# Side-chain preferences of a nanobody against a DUF1788 protein

A leucine on one of the helices of a bacterial DUF1788 domain-containing protein forms the centre of the site examined here. Acidic and basic residues surround it, presenting a binder with a nonpolar patch inside a charged border. The binder is a nanobody (VHH).

Target sequence: MHSLKDKFDEVCLRLGHGRRLESTGSDPIYYLVFPVSEILAVKRNTRAWVAKLENLGWRVVTLSMAEALNSILRQHKLRRQWLLGEKMVLDQAARTGKPIEFGEINKTLAKALTEGTDLIMLLRAKMEEATAQPNGILLLTDLEALHPYLRINSIEAQLQGSIRCPVVVLYPGKREGKTSLRFLEFYPADPNYRSEHIG

Starting design: EVQLVESGGGLVQPGGSLTLSCAASGFTVSDNIMAWYRQAPGKKRELVAGIFSIGNIYYMDSVKGRFTISRDNAKNSVYLQMNSLRAEDTAVYYCATLLSGDFDMAFVWGQGTLVTVSS

Modelled complex:
């Protein structure tokens, strides 16, 4: 298994020096794949990684999935109802001694995140920000925050056809074969033909 | 002063072989990532092969099974053995490394060596 340093260095090698927007068989999306056990180590390294990319001449635009989801959910008009629903689940578990079950609330939150356009608009705005900059690059972080609401492939599908700068995705999971990824190592394998997998 | 000097380029027939060499000075090749890039006329520079400090190796798909990257720590050098050469392998080949600190990183490039694959 390669170290995080080796994986990041490989991403830098593949990016080269400067923006490369090409319509070839290889998309400008790079997945840095790392095991779930290294999530905290990746978070500790992210600031240094951004600094290194900028030293190489990239203009890094970062989109944290954790910050994006938090912003969307905190601003949502149904937030109070969600908090009351969560309280009801906790109260029921306390009364019955049964395990805490958040299934309905998780479904509601997942629906809120996919039915509106807030997440998609944020992703597009960040891509536009990166594309507008000389040597712009989009860095997607904190993908584990999507669990259990979303999988990255649904977000990736929304980005298709609008990728106009390199994208680096910090992906907690594992590779399966040459073209598939398993989010968080336990989700079913998802085909990912339009990106380069490092890890 | 950190320097990379490539050699071994030339004219070769399709199906032929060629060995590129990269002599490094000012740093130790075994402690750093080493890579070969190439740039064909009118195209962007692309990564061909890389060898990592712990010995792991990367190849681009189109050269797998035909090219071999290696290093000689005693000579502080890196090599690219190119077999079964094709016209599309015609390019200027560059040796490169990434020098990295805690918060900084920089490529160091050689000046390049031309490989022409032609009948």
């Amino acid at each position: 298994m390669h170290s995080l340093k080796d994986k990041f260095d490989e991403v830098c090698l593949r990016l080269g020096h400067g923006r490369r927007l090409e319509s070839t068989g290889s998309d400008p999306i790079y997945y840095l794949v790392f095991p779930v056990s290294e999530i905290l180590a990746v978070k500790r390294n992210t600031r240094a990684w951004v600094a290194k990319l900028e030293n190489l001449g990239w203009r890094v635009v970062t989109l944290s999935m954790a910050e994006a989801l938090n912003s969307i959910l905190r601003q949502h008009k149904l937030r109070r109802q969600w908090l009351l629903g969560e309280k009801m689940v906790l109260d029921q578990a306390a009364r019955t001694g049964k395990p805490i079950e958040f299934g309905e609330i998780n479904k509601t939150l997942a629906k809120a995140l996919t039915e509106g356009t807030d997440l998609i608009m944020l992703l597009r705005a960040k891509m536009e920000e990166a594309t507008a900059q000389p040597n712009g690059i989009l860095l997607l972080t904190d993908l584990e925050a999507l669990h259990p609401y979303l999988r990255i492939n649904s977000i990736e599908a929304q980005l298709q056809g609008s990728i106009r700068c390199p994208v680096v995705v910090l992906y907690p999971g594992k590779r399966e074969g040459k073209t598939s990824l398993r989010f968080l190592e336990f989700y079913p394998a998802d085909p990912n033909y339009r990106s380069e997998h490092i890890g | 002063e950190v320097q990379l000097v490539e050699s071994g380029g030339g004219l070769v027939q399709p199906g032929g072989s060629l060995t590129l060499s990269c002599a490094a000075s000012g740093f130790t090749v075994s402690d750093n990532i080493m890579a070969w890039y190439r740039q064909a006329p009118g195209k962007k520079r692309e990564l061909v092969a890389g060898i990592f400090s712990i010995g792991n190796i990367y190849y681009m798909d189109s050269v797998k099974g035909r090219f071999t990257i290696s290093r000689d720590n005693a000579k502080n050098s890196v090599y690219l053995q190119m077999n079964s050469l094709r016209a599309e392998d015609t390019a200027v080949y560059y040796c490169a490394t990434l020098l990295s600190g805690d918060f900084d990183m920089a490529f160091v490039w050689g000046q390049g060596t031309l490989v022409t694959v032609s009948s």

Numbering is sequential along each chain and follows no antibody scheme. All structures and binding outcomes described here come from prediction, and none has been measured.

In the starting model this leucine, target L13, is enclosed by binder I33, A35, Y37, L47, L98 and F107. CDR2 faces target H2, E10 and R14, while CDR3 extends to the helical residues between target R47 and L56. Each mutant is built from, and compared with, the working design, meaning the best sequence up to that point.

## M105->T

With M105->T in CDR3, computed binding goes down sharply. The methionine lies against target F8, C12, K52 and L56, whereas the mutant cannot be placed reliably on the target. Threonine is short, branched and partly polar, and probably cannot fill this largely hydrophobic recess. The starting sequence remains the working design.

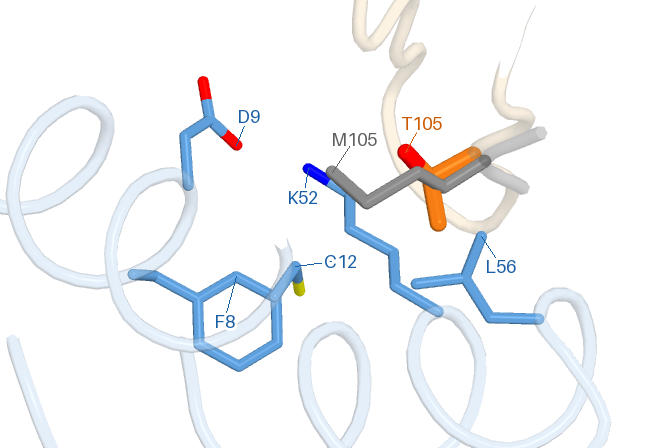
M105->T, with the old side chain in gray, the new one in orange, and target F8, D9, C12, K52 and L56 in blue. Throughout, dashed lines are the polar contacts of just the one model drawn; only those that persist from model to model count as bonds in the text.

## M105->D

M105->D is also computed to be strongly unfavorable, and methionine stays. No dependable complex emerges. Aspartate would give up the reach toward target F8, C12 and L56 and bury a charge among them, a cost that nearby K52 apparently does not repay.

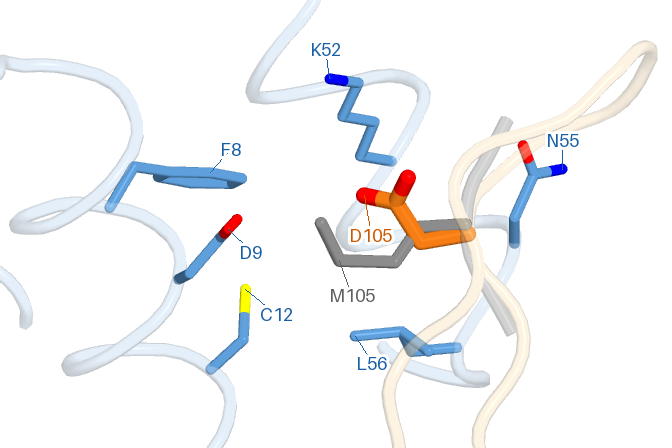
M105->D overlaid on the earlier pose, with target F8, C12, K52 and L56.

## N56->L

The CDR2 mutant N56->L comes out far behind in the prediction and is set aside. Asparagine hydrogen-bonds to target H2, and with leucine the binding arrangement becomes uncertain. The position may need a side chain capable of hydrogen bonding.

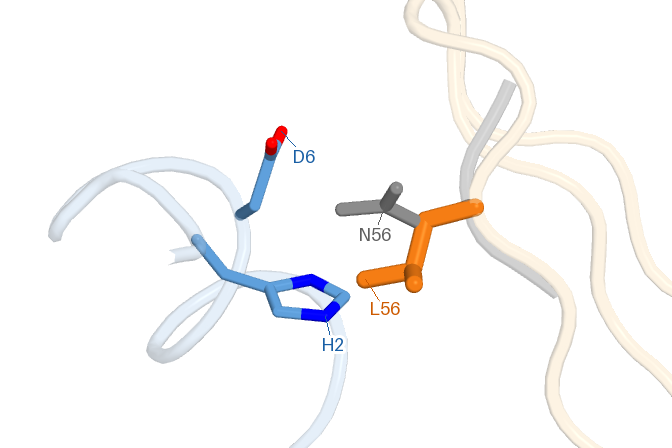
N56->L overlaid on the earlier pose, with target H2 and D6.

## I33->Y

In CDR1, I33->Y is predicted to impair binding severely, so isoleucine is retained. It rests against target D9 and L13, while the tyrosine mutant has no trustworthy placement. An aromatic ring is plausibly too bulky this close to the helix.

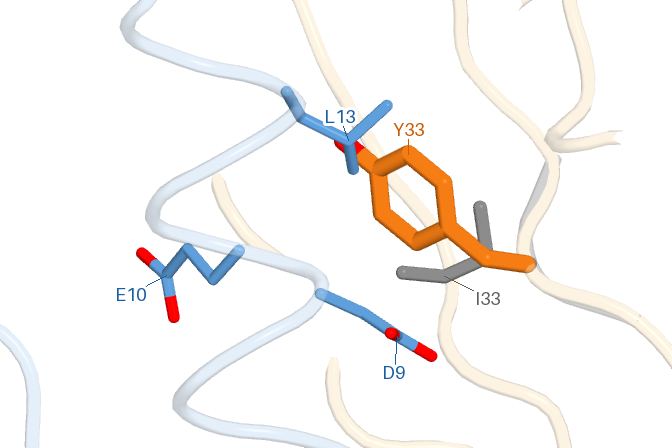
I33->Y overlaid on the earlier pose, with target D9, E10 and L13.

## S100->E

Computed binding falls steeply with S100->E in CDR3, and the mutation is dropped. Serine hydrogen-bonds to target K52, so glutamate might be expected to form a salt bridge, yet the prediction settles on no reliable complex. The contacts do not explain this result, although the longer, charged side chain may disturb the loop.

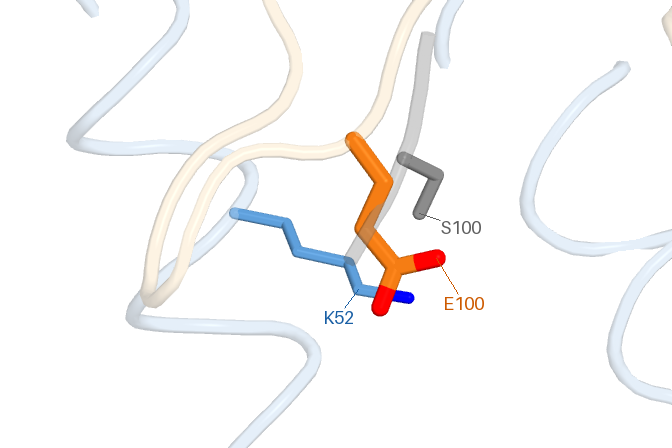
S100->E overlaid on the earlier pose, with target K52.

## D104->T

D104->T, also in CDR3, is predicted to improve binding and enters the working design. Both aspartate and threonine only graze target K52 and N55. The differences appear nearby, where the backbone of binder M105 gains a hydrogen bond to target N55 and binder S100 loses its bond to target K52. The benefit therefore seems indirect, perhaps arising from how the loop sits.

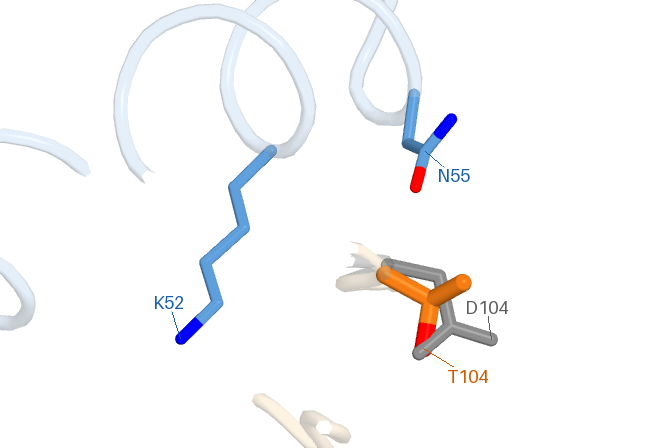
D104->T beside target K52 and N55.

## I33->R

I33->R is computed to be highly unfavorable and is not kept. Isoleucine's contacts with target D9 and L13 give way to an unresolved binding mode. Arginine could in principle pair with the aspartate, but its length and charge probably fit poorly beside the leucine.

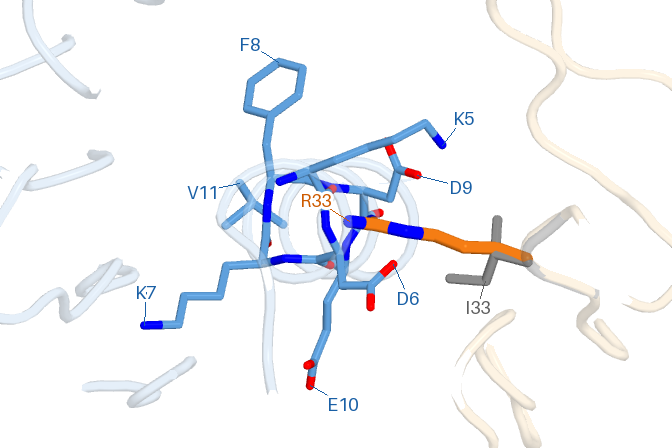
I33->R overlaid on the earlier pose, with target residues K5 through V11.

## N56->Y

N56->Y leaves computed binding about level, so the working design keeps asparagine. Tyrosine still touches target H2 but loses the hydrogen bond to it, instead contacting and hydrogen-bonding to target E10. The bond from binder S100 to target K52 also returns. Set beside the leucine mutant, this suggests that hydrogen-bonding ability matters more here than the particular partner.

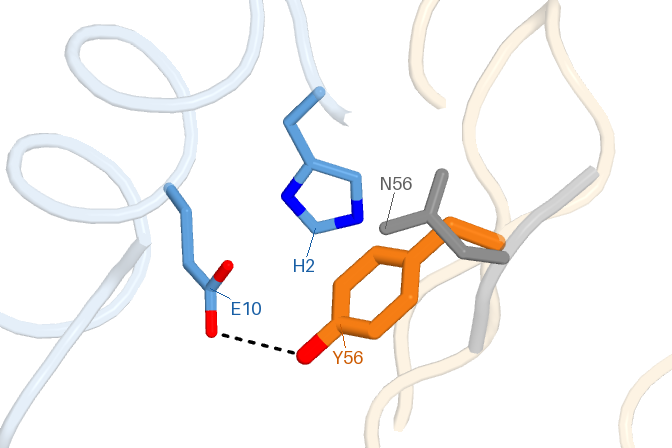
N56->Y with target H2 and E10.

## L98->W

The CDR3 mutation L98->W sends computed binding far down and is discarded. In the working design, this leucine nestles against target D9, C12, L13 and L56. The tryptophan mutant yields no credible complex, most likely because its large ring system overfills the space.

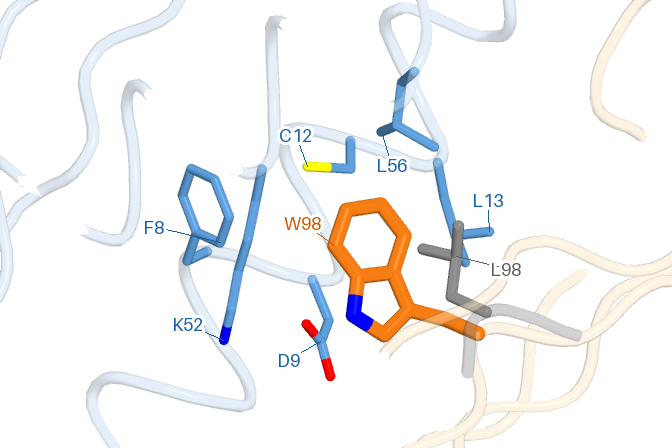
L98->W overlaid on the earlier pose, with target D9, C12, L13 and L56.

## I33->A

I33->A comes out far behind the working design in the prediction, and isoleucine again stays. The mutant's position on the target is uncertain, but a lone methyl group would hardly preserve the contacts with target D9 and L13. Too little volume appears as costly here as too much.

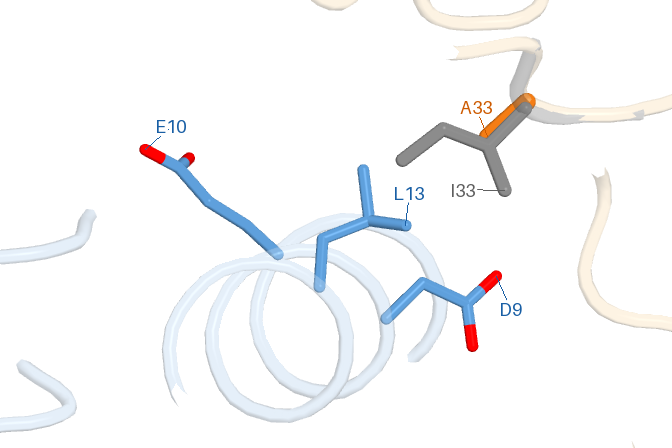
I33->A overlaid on the earlier pose, with target D9, E10 and L13.

## L98->V

L98->V is predicted to impair binding greatly and is not carried forward. No well-defined complex is obtained. Valine is hydrophobic but a carbon shorter, and may fall short of the surface that leucine covers on target D9, C12, L13 and L56. Together with the tryptophan result, this implies a narrow tolerance for size and shape.

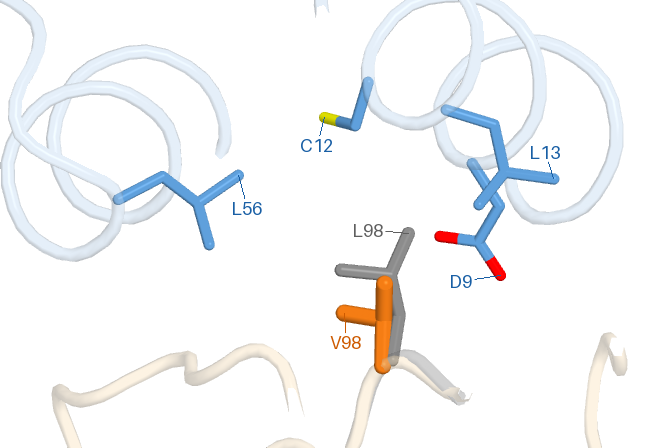
L98->V overlaid on the earlier pose, with target D9, C12, L13 and L56.

## A106->K

Predicted binding is essentially unchanged by A106->K in CDR3, and alanine is retained. Either residue merely brushes target L56, and a contact between binder I54 and target H2 disappears without evident cost. Position 106 probably points toward solvent, where a long, charged side chain is easily accommodated.

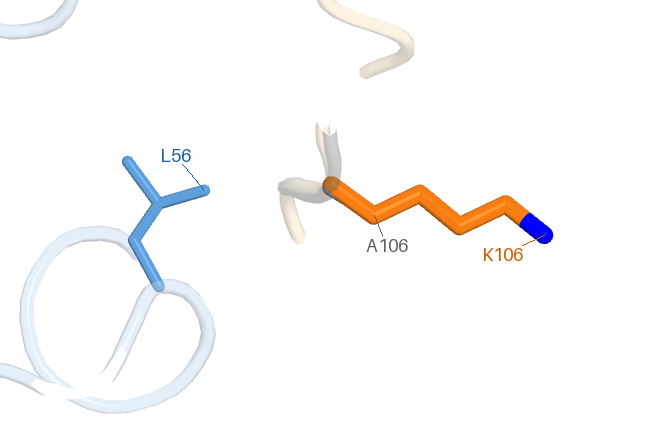
A106->K near target L56.

## Y58->L

Y58->L in CDR2 comes out ahead in the prediction and joins D104->T in the working design. Tyrosine leans on target R14, whereas leucine lies against target E10. Binder S100 regains its hydrogen bond to target K52, while binder A35 and Y37 lose their packing against target L13, and binder I54 its contact with target H2. The smaller side chain may let CDR2 settle differently, but these mixed changes offer no clear explanation.

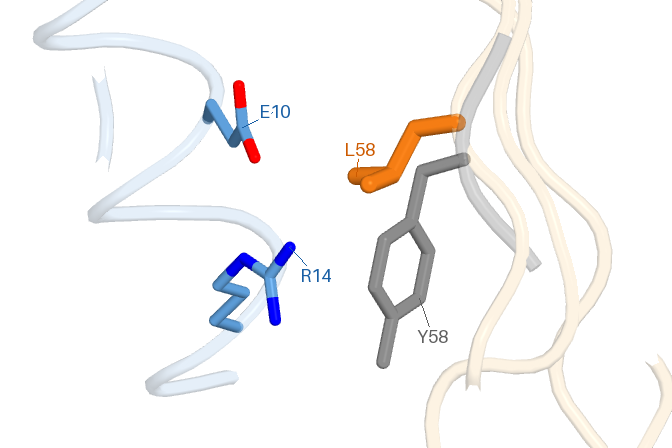
Y58->L with target E10 and R14.

## F52->Y

The CDR2 mutation F52->Y is computed to be roughly neutral, so phenylalanine remains. Tyrosine preserves the contact with target E10, adds a hydrogen bond to it and reaches target D6. Binder A35 meets target L13 again, and binder S100 loses its bond to target K52. The new hydrogen bond may only offset the cost of stripping water from the polar groups.

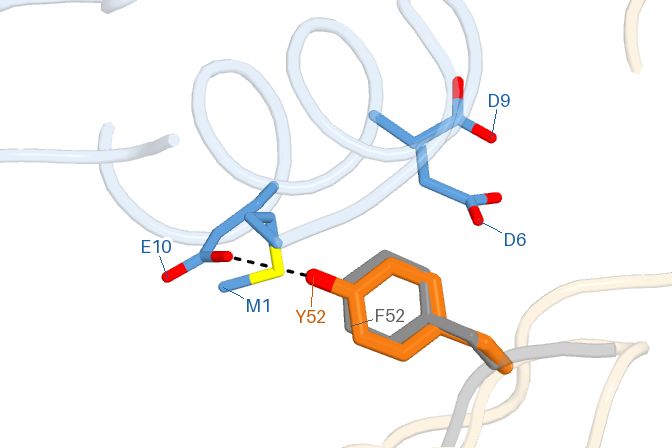
F52->Y with target M1, D6, D9 and E10.

## I33->T

With I33->T, computed binding goes up, and the mutation is kept. Threonine maintains isoleucine's contacts with target D9 and L13 and adds a hydrogen bond to D9. Binder A35 and Y37 close against target L13 again, and binder F52 gains contact with target D9, although the bond from binder S100 to target K52 is lost. Unlike tyrosine, arginine and alanine, threonine shares isoleucine's beta-branched shape, which probably preserves the fit while offering a hydroxyl to the carboxylate.

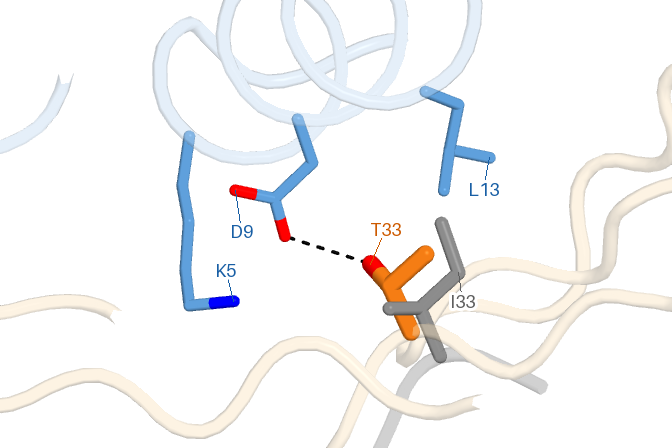
I33->T with target K5, D9 and L13.

## I33->T + Y58->L + D104->T

The best design of the series carries I33->T + Y58->L + D104->T. It comes out far ahead of the starting design in the prediction, and its interface is modelled with confidence.

Final sequence: EVQLVESGGGLVQPGGSLTLSCAASGFTVSDNTMAWYRQAPGKKRELVAGIFSIGNILYMDSVKGRFTISRDNAKNSVYLQMNSLRAEDTAVYYCATLLSGDFTMAFVWGQGTLVTVSS

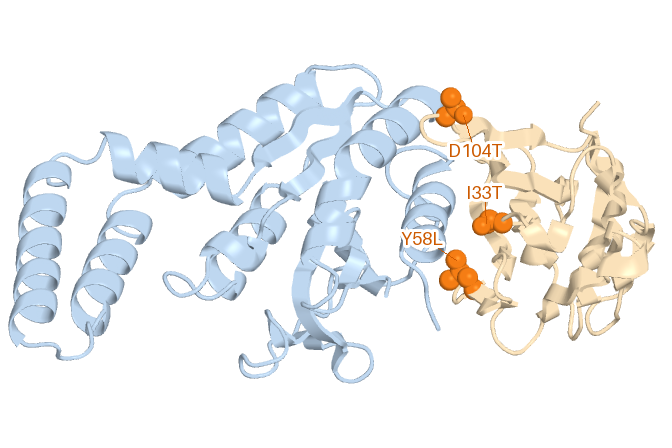
The whole final complex, with the target in pale blue, the binder in pale orange and the side chains that differ from the start as orange spheres.

The predictions favor a binder that surrounds target L13 with closely fitted, mostly nonpolar side chains, here T33, A35, Y37, L47, F52, L98 and F107, with Y37 also hydrogen-bonding to the L13 backbone. CDR3 extends this core. Binder M105 lies among target F8, C12, K52 and L56, binder F103 covers target R47, A48 and A51, and the backbones of binder G101 and M105 bond to target K52 and N55, respectively.

Among the residues tried, the computed preference is for a long, flexible, nonpolar side chain at binder position 105, leucine at 98, and a compact beta-branched residue at 33, ideally one that can hydrogen-bond to target D9. Leucine is preferred to tyrosine at 58, and threonine to aspartate at 104. Position 52 accepts phenylalanine or tyrosine, 56 asparagine or tyrosine, and 106 alanine or lysine. Serine is favored over glutamate at 100, even though its hydrogen bond appears dispensable.

The predictions disfavor overfilling or underfilling positions 33 and 98, short polar residues at 105, and leucine at 56. They also argue against adding a charge merely because an opposite one lies nearby on the target, since arginine at 33, glutamate at 100 and aspartate at 105 each lower computed binding sharply.